Mutational analysis of a minibinder against a Eubacteriales nucleotidyltransferase domain-containing protein

An arginine projecting from a β-strand, with hydrophobic residues on either side, was the most distinctive residue of the site on the target, a nucleotidyltransferase domain-containing protein from Eubacteriales. The site also included an acidic loop and nonpolar patches on several helices. All structures and binding outcomes described here were computed, and none was measured experimentally.

Target sequence (possibly a single domain of the protein): MDTNVLNELVEGILDIFNTQVIRIVLYGSYAKGTNTSESDVDVALLLNGNLNERTEDKLPDLVVDLNLKYDKVFSVIDIDYAFFLMRK

Starting 77-residue minibinder: QKERIRRIIRRIERRIERIERGEEDIRLGPKLVYSPSANPASNFEPTAEDIRQVYLGKKPISTLEKYLDRLYKKLNQ

The two are predicted to dock like this:
Amino acid sequence: MDTNVLNELVEGILDIFNTQVIRIVLYGSYAKGTNTSESDVDVALLLNGNLNERTEDKLPDLVVDLNLKYDKVFSVIDIDYAFFLMRK
Amino acid sequence: QKERIRRIIRRIERRIERIERGEEDIRLGPKLVYSPSANPASNFEPTAEDIRQVYLGKKPISTLEKYLDRLYKKLNQ
């Protein structure tokens, strides 16, 4: 995958969320290296907290714009990292 | 263009169907892309099992549906 595309996604996420971002990770076929040109790009966004009135539309807007720009399906799931802490 | 929009929609709808049928295997391999060094939780590393639990909780489908809503609006402009 082109690192410029991934960097553009990361920069867009940081513009929206700033210091709320804890981690951005790939998963699925791109993380395993089994991807094809038709594979979706699966991304998990770990946040300190959840989306709010300001950010809830900005994230899907960013992703849709990138999907159209690059003719790919990026999927970015946003996760409150406290969810994982409750599982311990 | 509208043809690219339709192509992206079809891919997302097929992805939702695969997820609903349980045909996605995500157990291996979160790969770190970004970590701020100054964040106190910077040592937190989600496992493949953590990602799988979110996946089974239907979060991927609701996320993809938000994209479809926007894509269909663009198609109707």

The binder met the site with three helices, their connecting loops and a short strand paired with target Ile24 and Leu26, just beyond that arginine, target Arg23. Each mutant was compared with the parent, meaning the best design up to that point. Residues belong to the binder unless identified as the target's.

(1) Ser42→Thr + Asp50→Tyr ranked about level with the parent and was not kept. Loop residue 42 lost its backbone hydrogen bond to target Arg23, and in helix 2 the tyrosine found no steady partner where the aspartate had rested against target Phe84. Neither contact appeared essential.

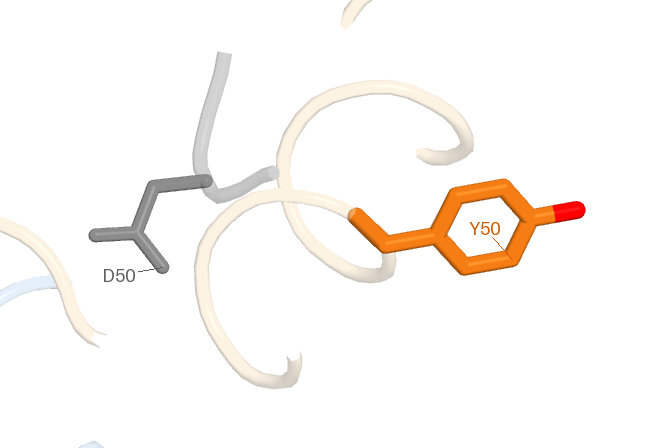
Asp50→Tyr, with the old binder overlaid on the new pose, the old side chain gray and the new one orange; target residues, blue in other close-ups, were too distant to be drawn. Here and below, any dashes link polar atoms that lie close in one sampled model; the discussion ignores those that don't recur across predictions.

(2) Arg7→Asn + Ala41→Tyr left predicted binding essentially unchanged, and the parent stayed. Helix 1 gave up the salt bridge from Arg7 to target Asp71. In the loop, Tyr41 retained alanine's contact with target Tyr81, reached target Ile22 and made a backbone hydrogen bond to target Arg23. The loss and gains may have offset each other.

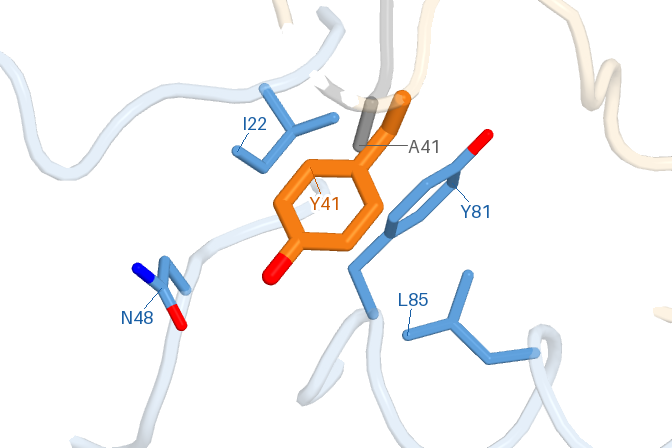
Ala41→Tyr with target Ile22, Asn48, Tyr81 and Leu85.

(3) Pro30→Ile + Lys31→Gly was expected to bind about as well as the parent and was set aside. Isoleucine lay against target Val25, as proline had. Glycine lost the contact with target Ala31 but preserved the strand's main-chain hydrogen bond to target Leu26, which requires no side chain.

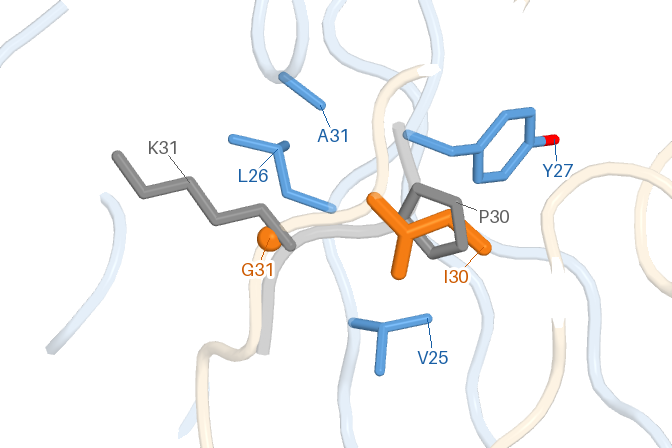
Pro30→Ile + Lys31→Gly with target Val25, Leu26, Tyr27 and Ala31.

(4) Pro30→Val + Tyr55→Leu was predicted to bind more tightly and became the parent. Val30, just before the strand, still met target Val25, and Leu55 in helix 2 still met target Tyr27. Nearby, Arg27 and Gly29 gained backbone hydrogen bonds to target Lys32 and Gly28, respectively, although the salt bridge from Arg18 to target Asp40 was among the contacts lost. The loop may have settled more favorably, but neither mutation could be credited alone.

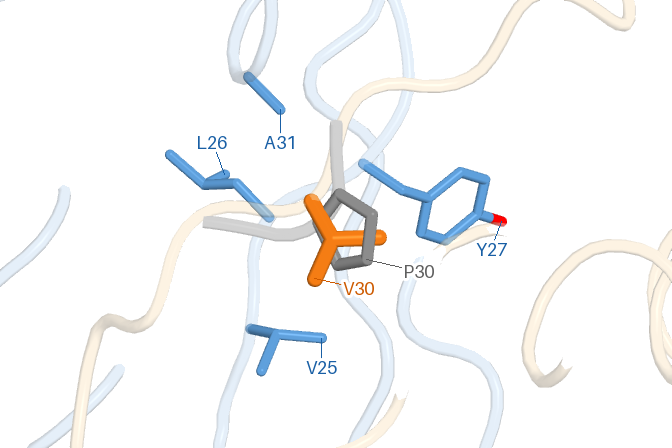
Pro30→Val with target Val25, Leu26, Tyr27 and Ala31.

(5) Arg4→Phe + Asp50→Tyr made no appreciable difference to the ranking and was dropped. In helix 1, Arg4 had hydrogen-bonded to the backbone of target Leu68 and Lys69, whereas phenylalanine only grazed target Leu68. Tyr50 this time maintained the contact with target Phe84.

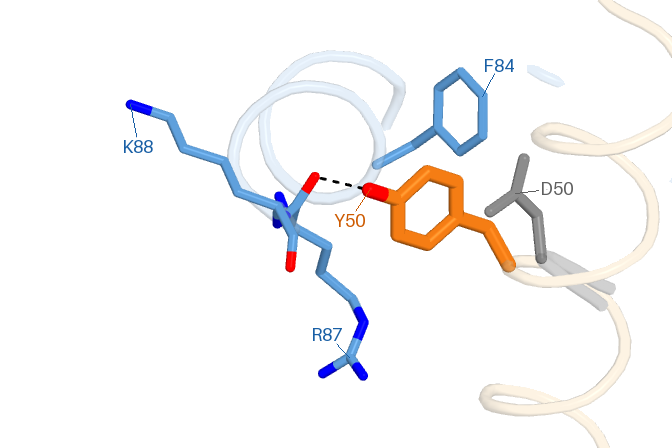
Asp50→Tyr with target Phe84, Arg87 and Lys88.

(6) Arg4→Asn + Asp50→Trp ranked alongside the parent, which was retained. Asn4 held the hydrogen bond to the backbone of target Leu68 but not that to target Lys69. Trp50 extended beyond target Phe84 to target Leu46 and Tyr81, yet this broader hydrophobic coverage brought the pair no net gain.

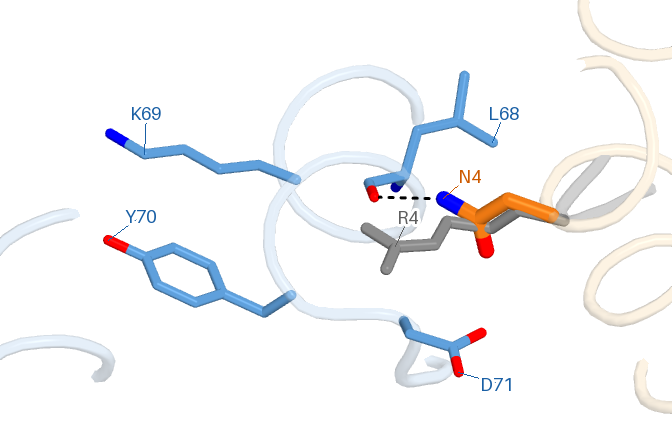
Arg4→Asn with target Leu68, Lys69, Tyr70 and Asp71.

(7) Ser42→Asp + Gln53→Lys was predicted to be neutral and was not adopted. Despite its complementary charge, Asp42 only brushed target Arg23, and the backbone hydrogen bond was lost. In helix 2, lysine replaced a glutamine with no steady contact and brought a positive charge near target Arg87. A new salt bridge between Lys74 and target Asp65 may have compensated.

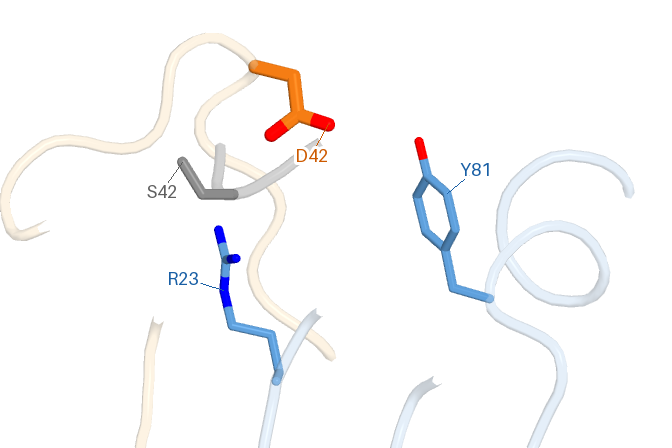
Ser42→Asp with target Arg23 and Tyr81, the old binder overlaid on the new pose.

(8) Ile5→Gln + Val54→Trp was expected to be a weaker binder and was rejected. Gln5 in helix 1 still touched target Leu68. Val54 in helix 2 had nestled among target Ile79, Phe83 and Phe84, and tryptophan lost the last of these. Lys59 also lost its hydrogen bond to the backbone of target Asp78. The indole may have been too bulky for this patch, though a polar residue at position 5 could also have contributed.

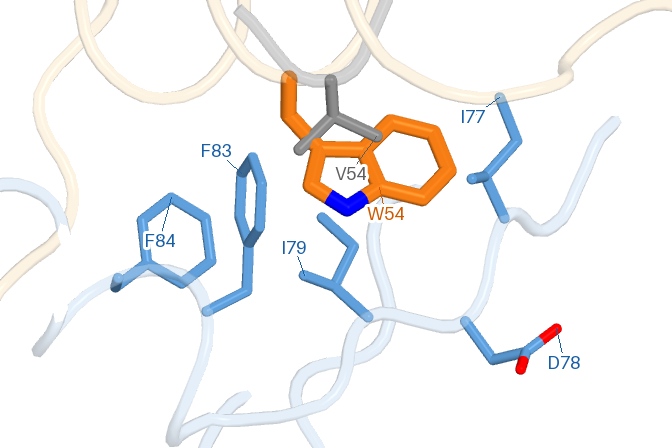
Val54→Trp with target Ile77, Asp78, Ile79, Phe83 and Phe84.

(9) With Asn39→Ser + Phe44→Asp, the modelled interface was about as good as before, and the parent stood. Loop residue 39 had been peripheral already. Asp44 gave up the ring's packing against target Leu46 and Phe84, and its backbone hydrogen bond moved from target Arg23 to target Tyr81. The contacts did not explain why this cost so little.

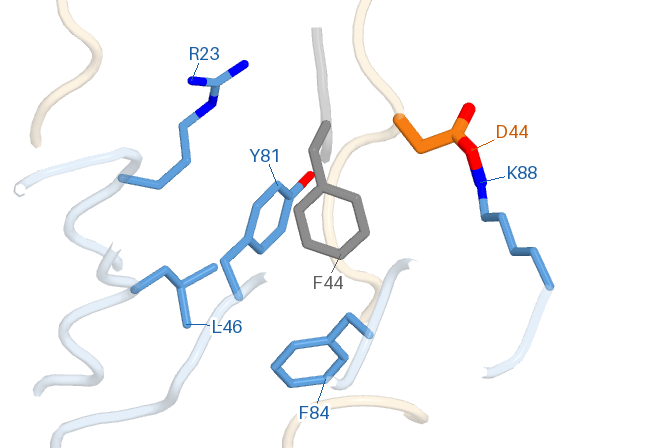
Phe44→Asp with target Arg23, Leu46, Tyr81, Phe84 and Lys88.

(10) Ser35→Gln + Pro36→Gln ranked much like the parent and was not carried forward. In the loop after the strand, Gln35 preserved serine's hydrogen bond to target Arg23. Gln36 bonded to the backbone of target Thr19 and Ile22, where proline had made only glancing contacts. Packing lost by Phe44 and Thr63 may have cancelled any benefit.

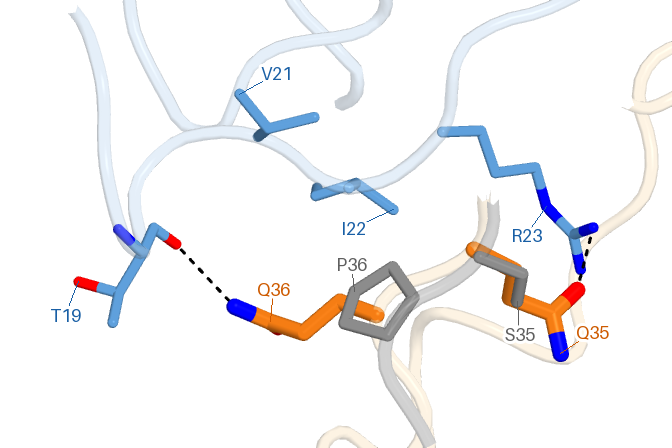
Ser35→Gln + Pro36→Gln with target Thr19, Val21, Ile22 and Arg23.

(11) Lys31→Arg + Val54→Ile had little effect on predicted binding, so the parent remained. Arg31 reproduced the strand's contacts with target Leu26 and Ala31, and Ile54 met target Ile79, Phe83 and Phe84 as valine had. That patch apparently had room for a slightly larger branched side chain.

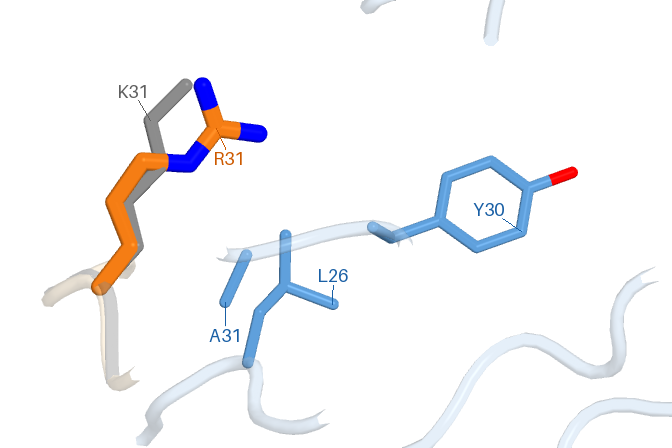
Lys31→Arg with target Leu26, Tyr30 and Ala31.

(12) With Gly29→Pro + Tyr67→Trp, the modelled interface deteriorated sharply, and the mutant was discarded. Proline, which has no amide hydrogen, leaned on target Lys32 in place of glycine's main-chain bond to target Gly28. In helix 3, tryptophan still covered target Pro60, Val63 and Val64 but lost tyrosine's hydrogen bond to the backbone of target Val76. Both Ser42 and Phe44 lost their bonds to target Arg23. A stiffened loop, the missing hydroxyl or both could have been responsible.

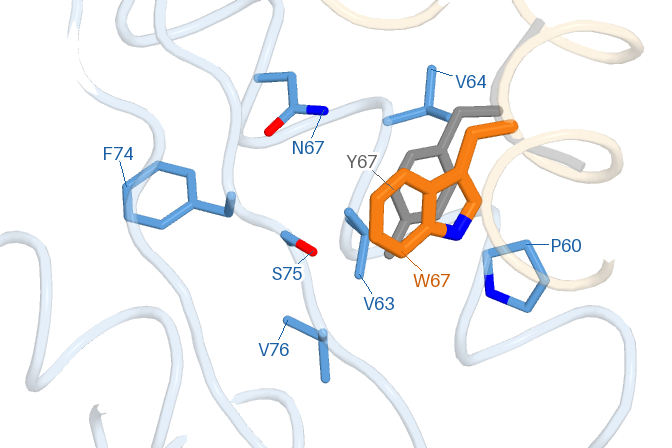
Tyr67→Trp with target Pro60, Val63, Val64, Phe74, Ser75 and Val76.

(13) Ile12→Lys + Arg70→His was predicted to bind far more weakly and was not kept. Lys12 in helix 1 stayed against target Val73 and added a hydrogen bond to the backbone of target Phe74. Arg70 in helix 3 had formed salt bridges with target Asp57 and Asp61; the shorter, largely neutral histidine lost these, though it hydrogen-bonded to the latter. Lost charge pairing was a plausible cause, as was placing lysine on a nonpolar surface.

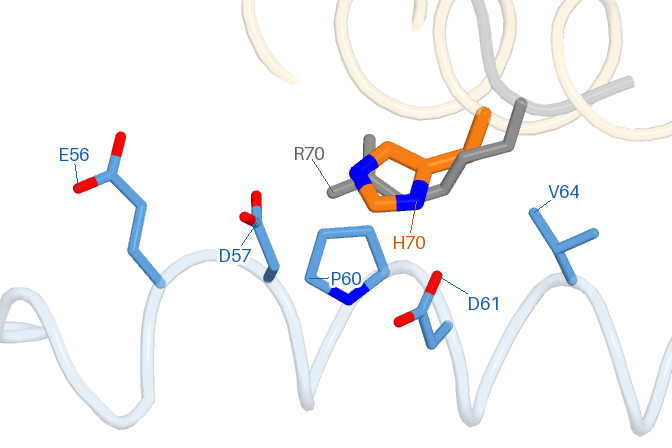
Arg70→His with target Glu56, Asp57, Pro60, Asp61 and Val64.

(14) Gly29→Ser + Tyr34→Phe ranked about the same, leaving the parent in place. Serine exchanged the main-chain bond to target Gly28 for contacts with target Ala31 and Lys32. On the strand, Phe34 matched tyrosine's packing against target Val10, Leu14, Val21 and Ile24, suggesting that this hydrophobic cluster had no need of the hydroxyl.

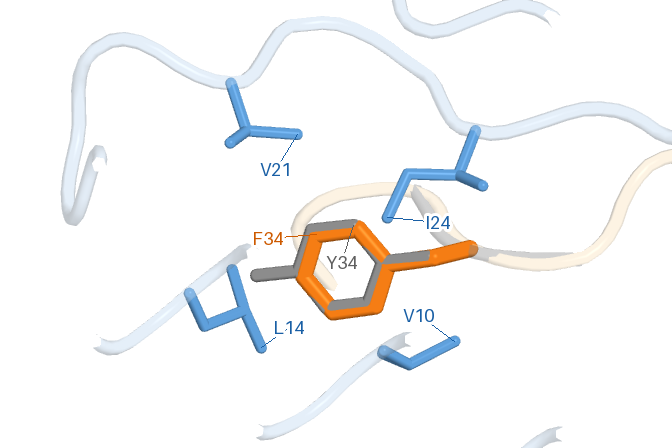
Tyr34→Phe with target Val10, Leu14, Val21 and Ile24.

(15) Arg11→Gly + Arg15→Ser was predicted to diminish binding and was rejected. Both helix 1 arginines had formed salt bridges with target Asp40, with Arg11 also bonding to the backbone of target Glu38 and Arg15 pairing with target Asp42. Glycine scarcely reached the target, and serine offered only a hydrogen bond to target Asp40. Although Arg18 took up a bridge to that aspartate, the acidic patch was probably less well complemented, and glycine may also have loosened the helix.

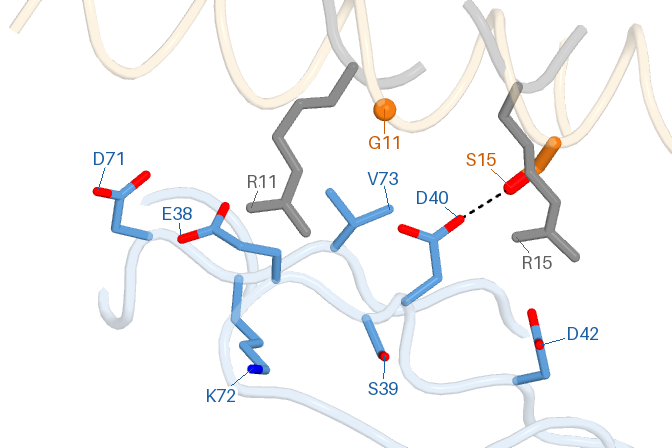
Arg11→Gly + Arg15→Ser with target Glu38, Ser39, Asp40, Asp42 and Val73.

(16) Lys59→Arg + Leu64→Ile, both in helix 3, ranked lower and was dropped. Lys59 had lain against target Ile77 and engaged both the carboxylate and the backbone of target Asp78, whereas arginine made no lasting contact. Residue 64 remained marginal beside target Ser75. The contacts suggested that lysine's shape mattered as well as its charge, although the two mutations were not separated.

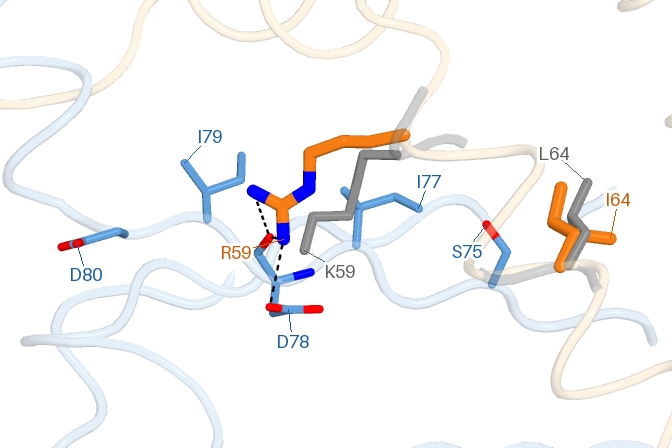
Lys59→Arg + Leu64→Ile with target Ser75, Ile77, Asp78, Ile79 and Asp80.

(17) Arg11→Asn + Leu55→Tyr was expected to be a weaker binder, and the parent was retained. Asparagine lost the salt bridge to target Asp40 and the hydrogen bond to the backbone of target Glu38. The restored Tyr55 met target Tyr27, as leucine had. The result was consistent with a preference for arginine at position 11, but the reversion could also have contributed.

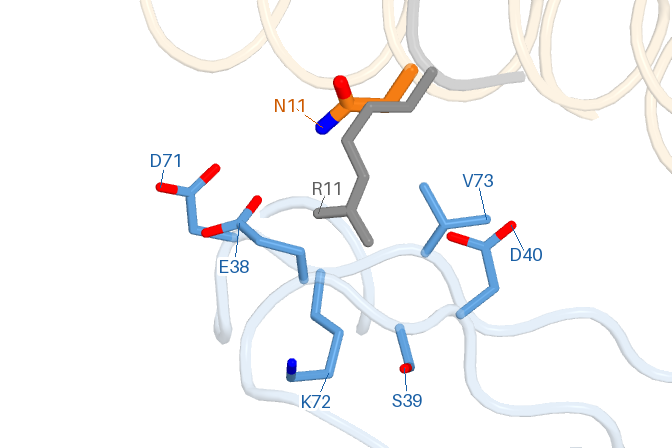
Arg11→Asn with target Glu38, Ser39, Asp40 and Val73.

(18) Leu28→Gly + Leu32→Thr was predicted to boost binding and became the parent. Both leucines had made only faint contact with the target, as did Gly28 in the loop. On the strand, Thr32 lay against target Arg23 and hydrogen-bonded to it, and Glu45 also came into contact with that arginine. A polar, strand-favoring residue plausibly suited this spot, though glycine may have helped by relaxing the loop.

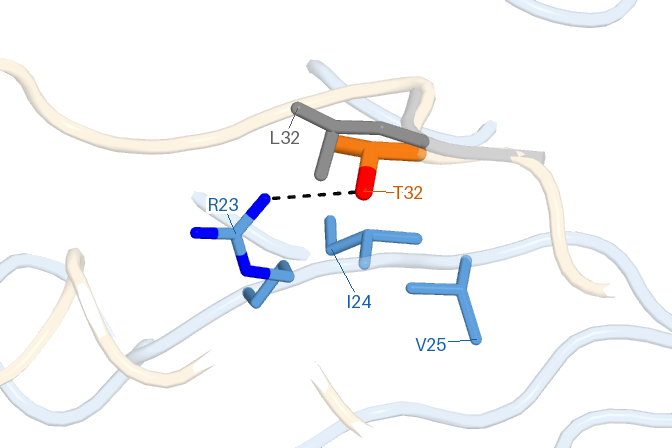
Leu32→Thr with target Arg23, Ile24 and Val25.

(19) With Arg27→Glu + Val54→Ser, the modelled interface deteriorated, and the mutant was set aside. In the loop, Glu27 touched target Lys32 but lost the backbone hydrogen bond and formed no salt bridge. Ser54 retained target Ile79 but no longer reached target Phe83 or Phe84. Serine was probably too small and polar for that patch, although its effect was not isolated.

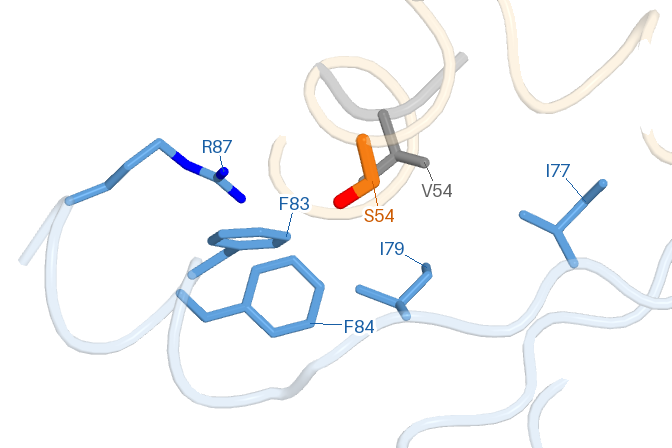
Val54→Ser with target Ile77, Ile79, Phe83, Phe84 and Arg87.

The best design was mutant 18, which carried Leu28→Gly + Pro30→Val + Leu32→Thr + Tyr55→Leu relative to the start. It ranked far higher than the starting design, and its interface was predicted with confidence.

Final sequence: QKERIRRIIRRIERRIERIERGEEDIRGGVKTVYSPSANPASNFEPTAEDIRQVLLGKKPISTLEKYLDRLYKKLNQ

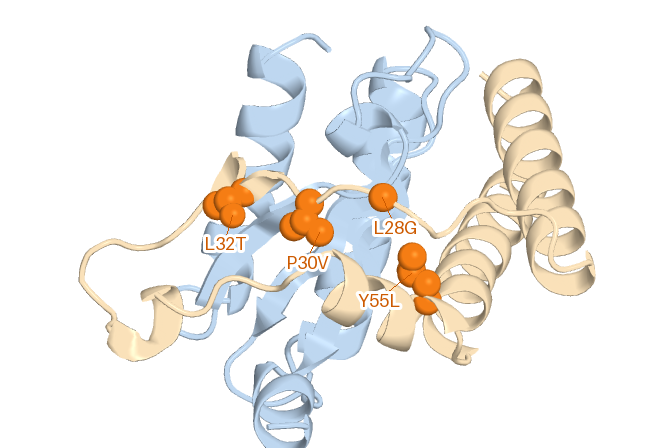
The whole final complex, with the target pale blue, the binder pale orange and the side chains that differ from the start shown as orange spheres.

Because mutations came in pairs, preferences at single positions remained inferences. The predictions favored a strand paired with target Ile24 and Leu26, carrying threonine at 32 beside target Arg23 and tyrosine or phenylalanine at 34 against the hydrophobic cluster, preceded by glycine at 28 and valine at 30. In helix 2, they favored valine or isoleucine at 54 for target Ile79, Phe83 and Phe84, and leucine at 55 for target Tyr27. Basic side chains suited the acidic patches: Arg11 and Arg15 for target Asp40 and Asp42, Lys59 for target Asp78, and Arg70 for target Asp57 and Asp61. Tyr67 supplied both nonpolar packing and a hydrogen bond to the backbone of target Val76.

Added bulk or hydrogen bonds at positions 36, 41 and 50 brought no net predicted benefit. The changes to avoid, each seen in a lower-ranked pair, were chiefly shortening the arginines at 11, 15 or 70, exchanging Lys59 for arginine, placing a very large or a small polar residue at 54, and introducing lysine at 12, proline at 29 or tryptophan at 67.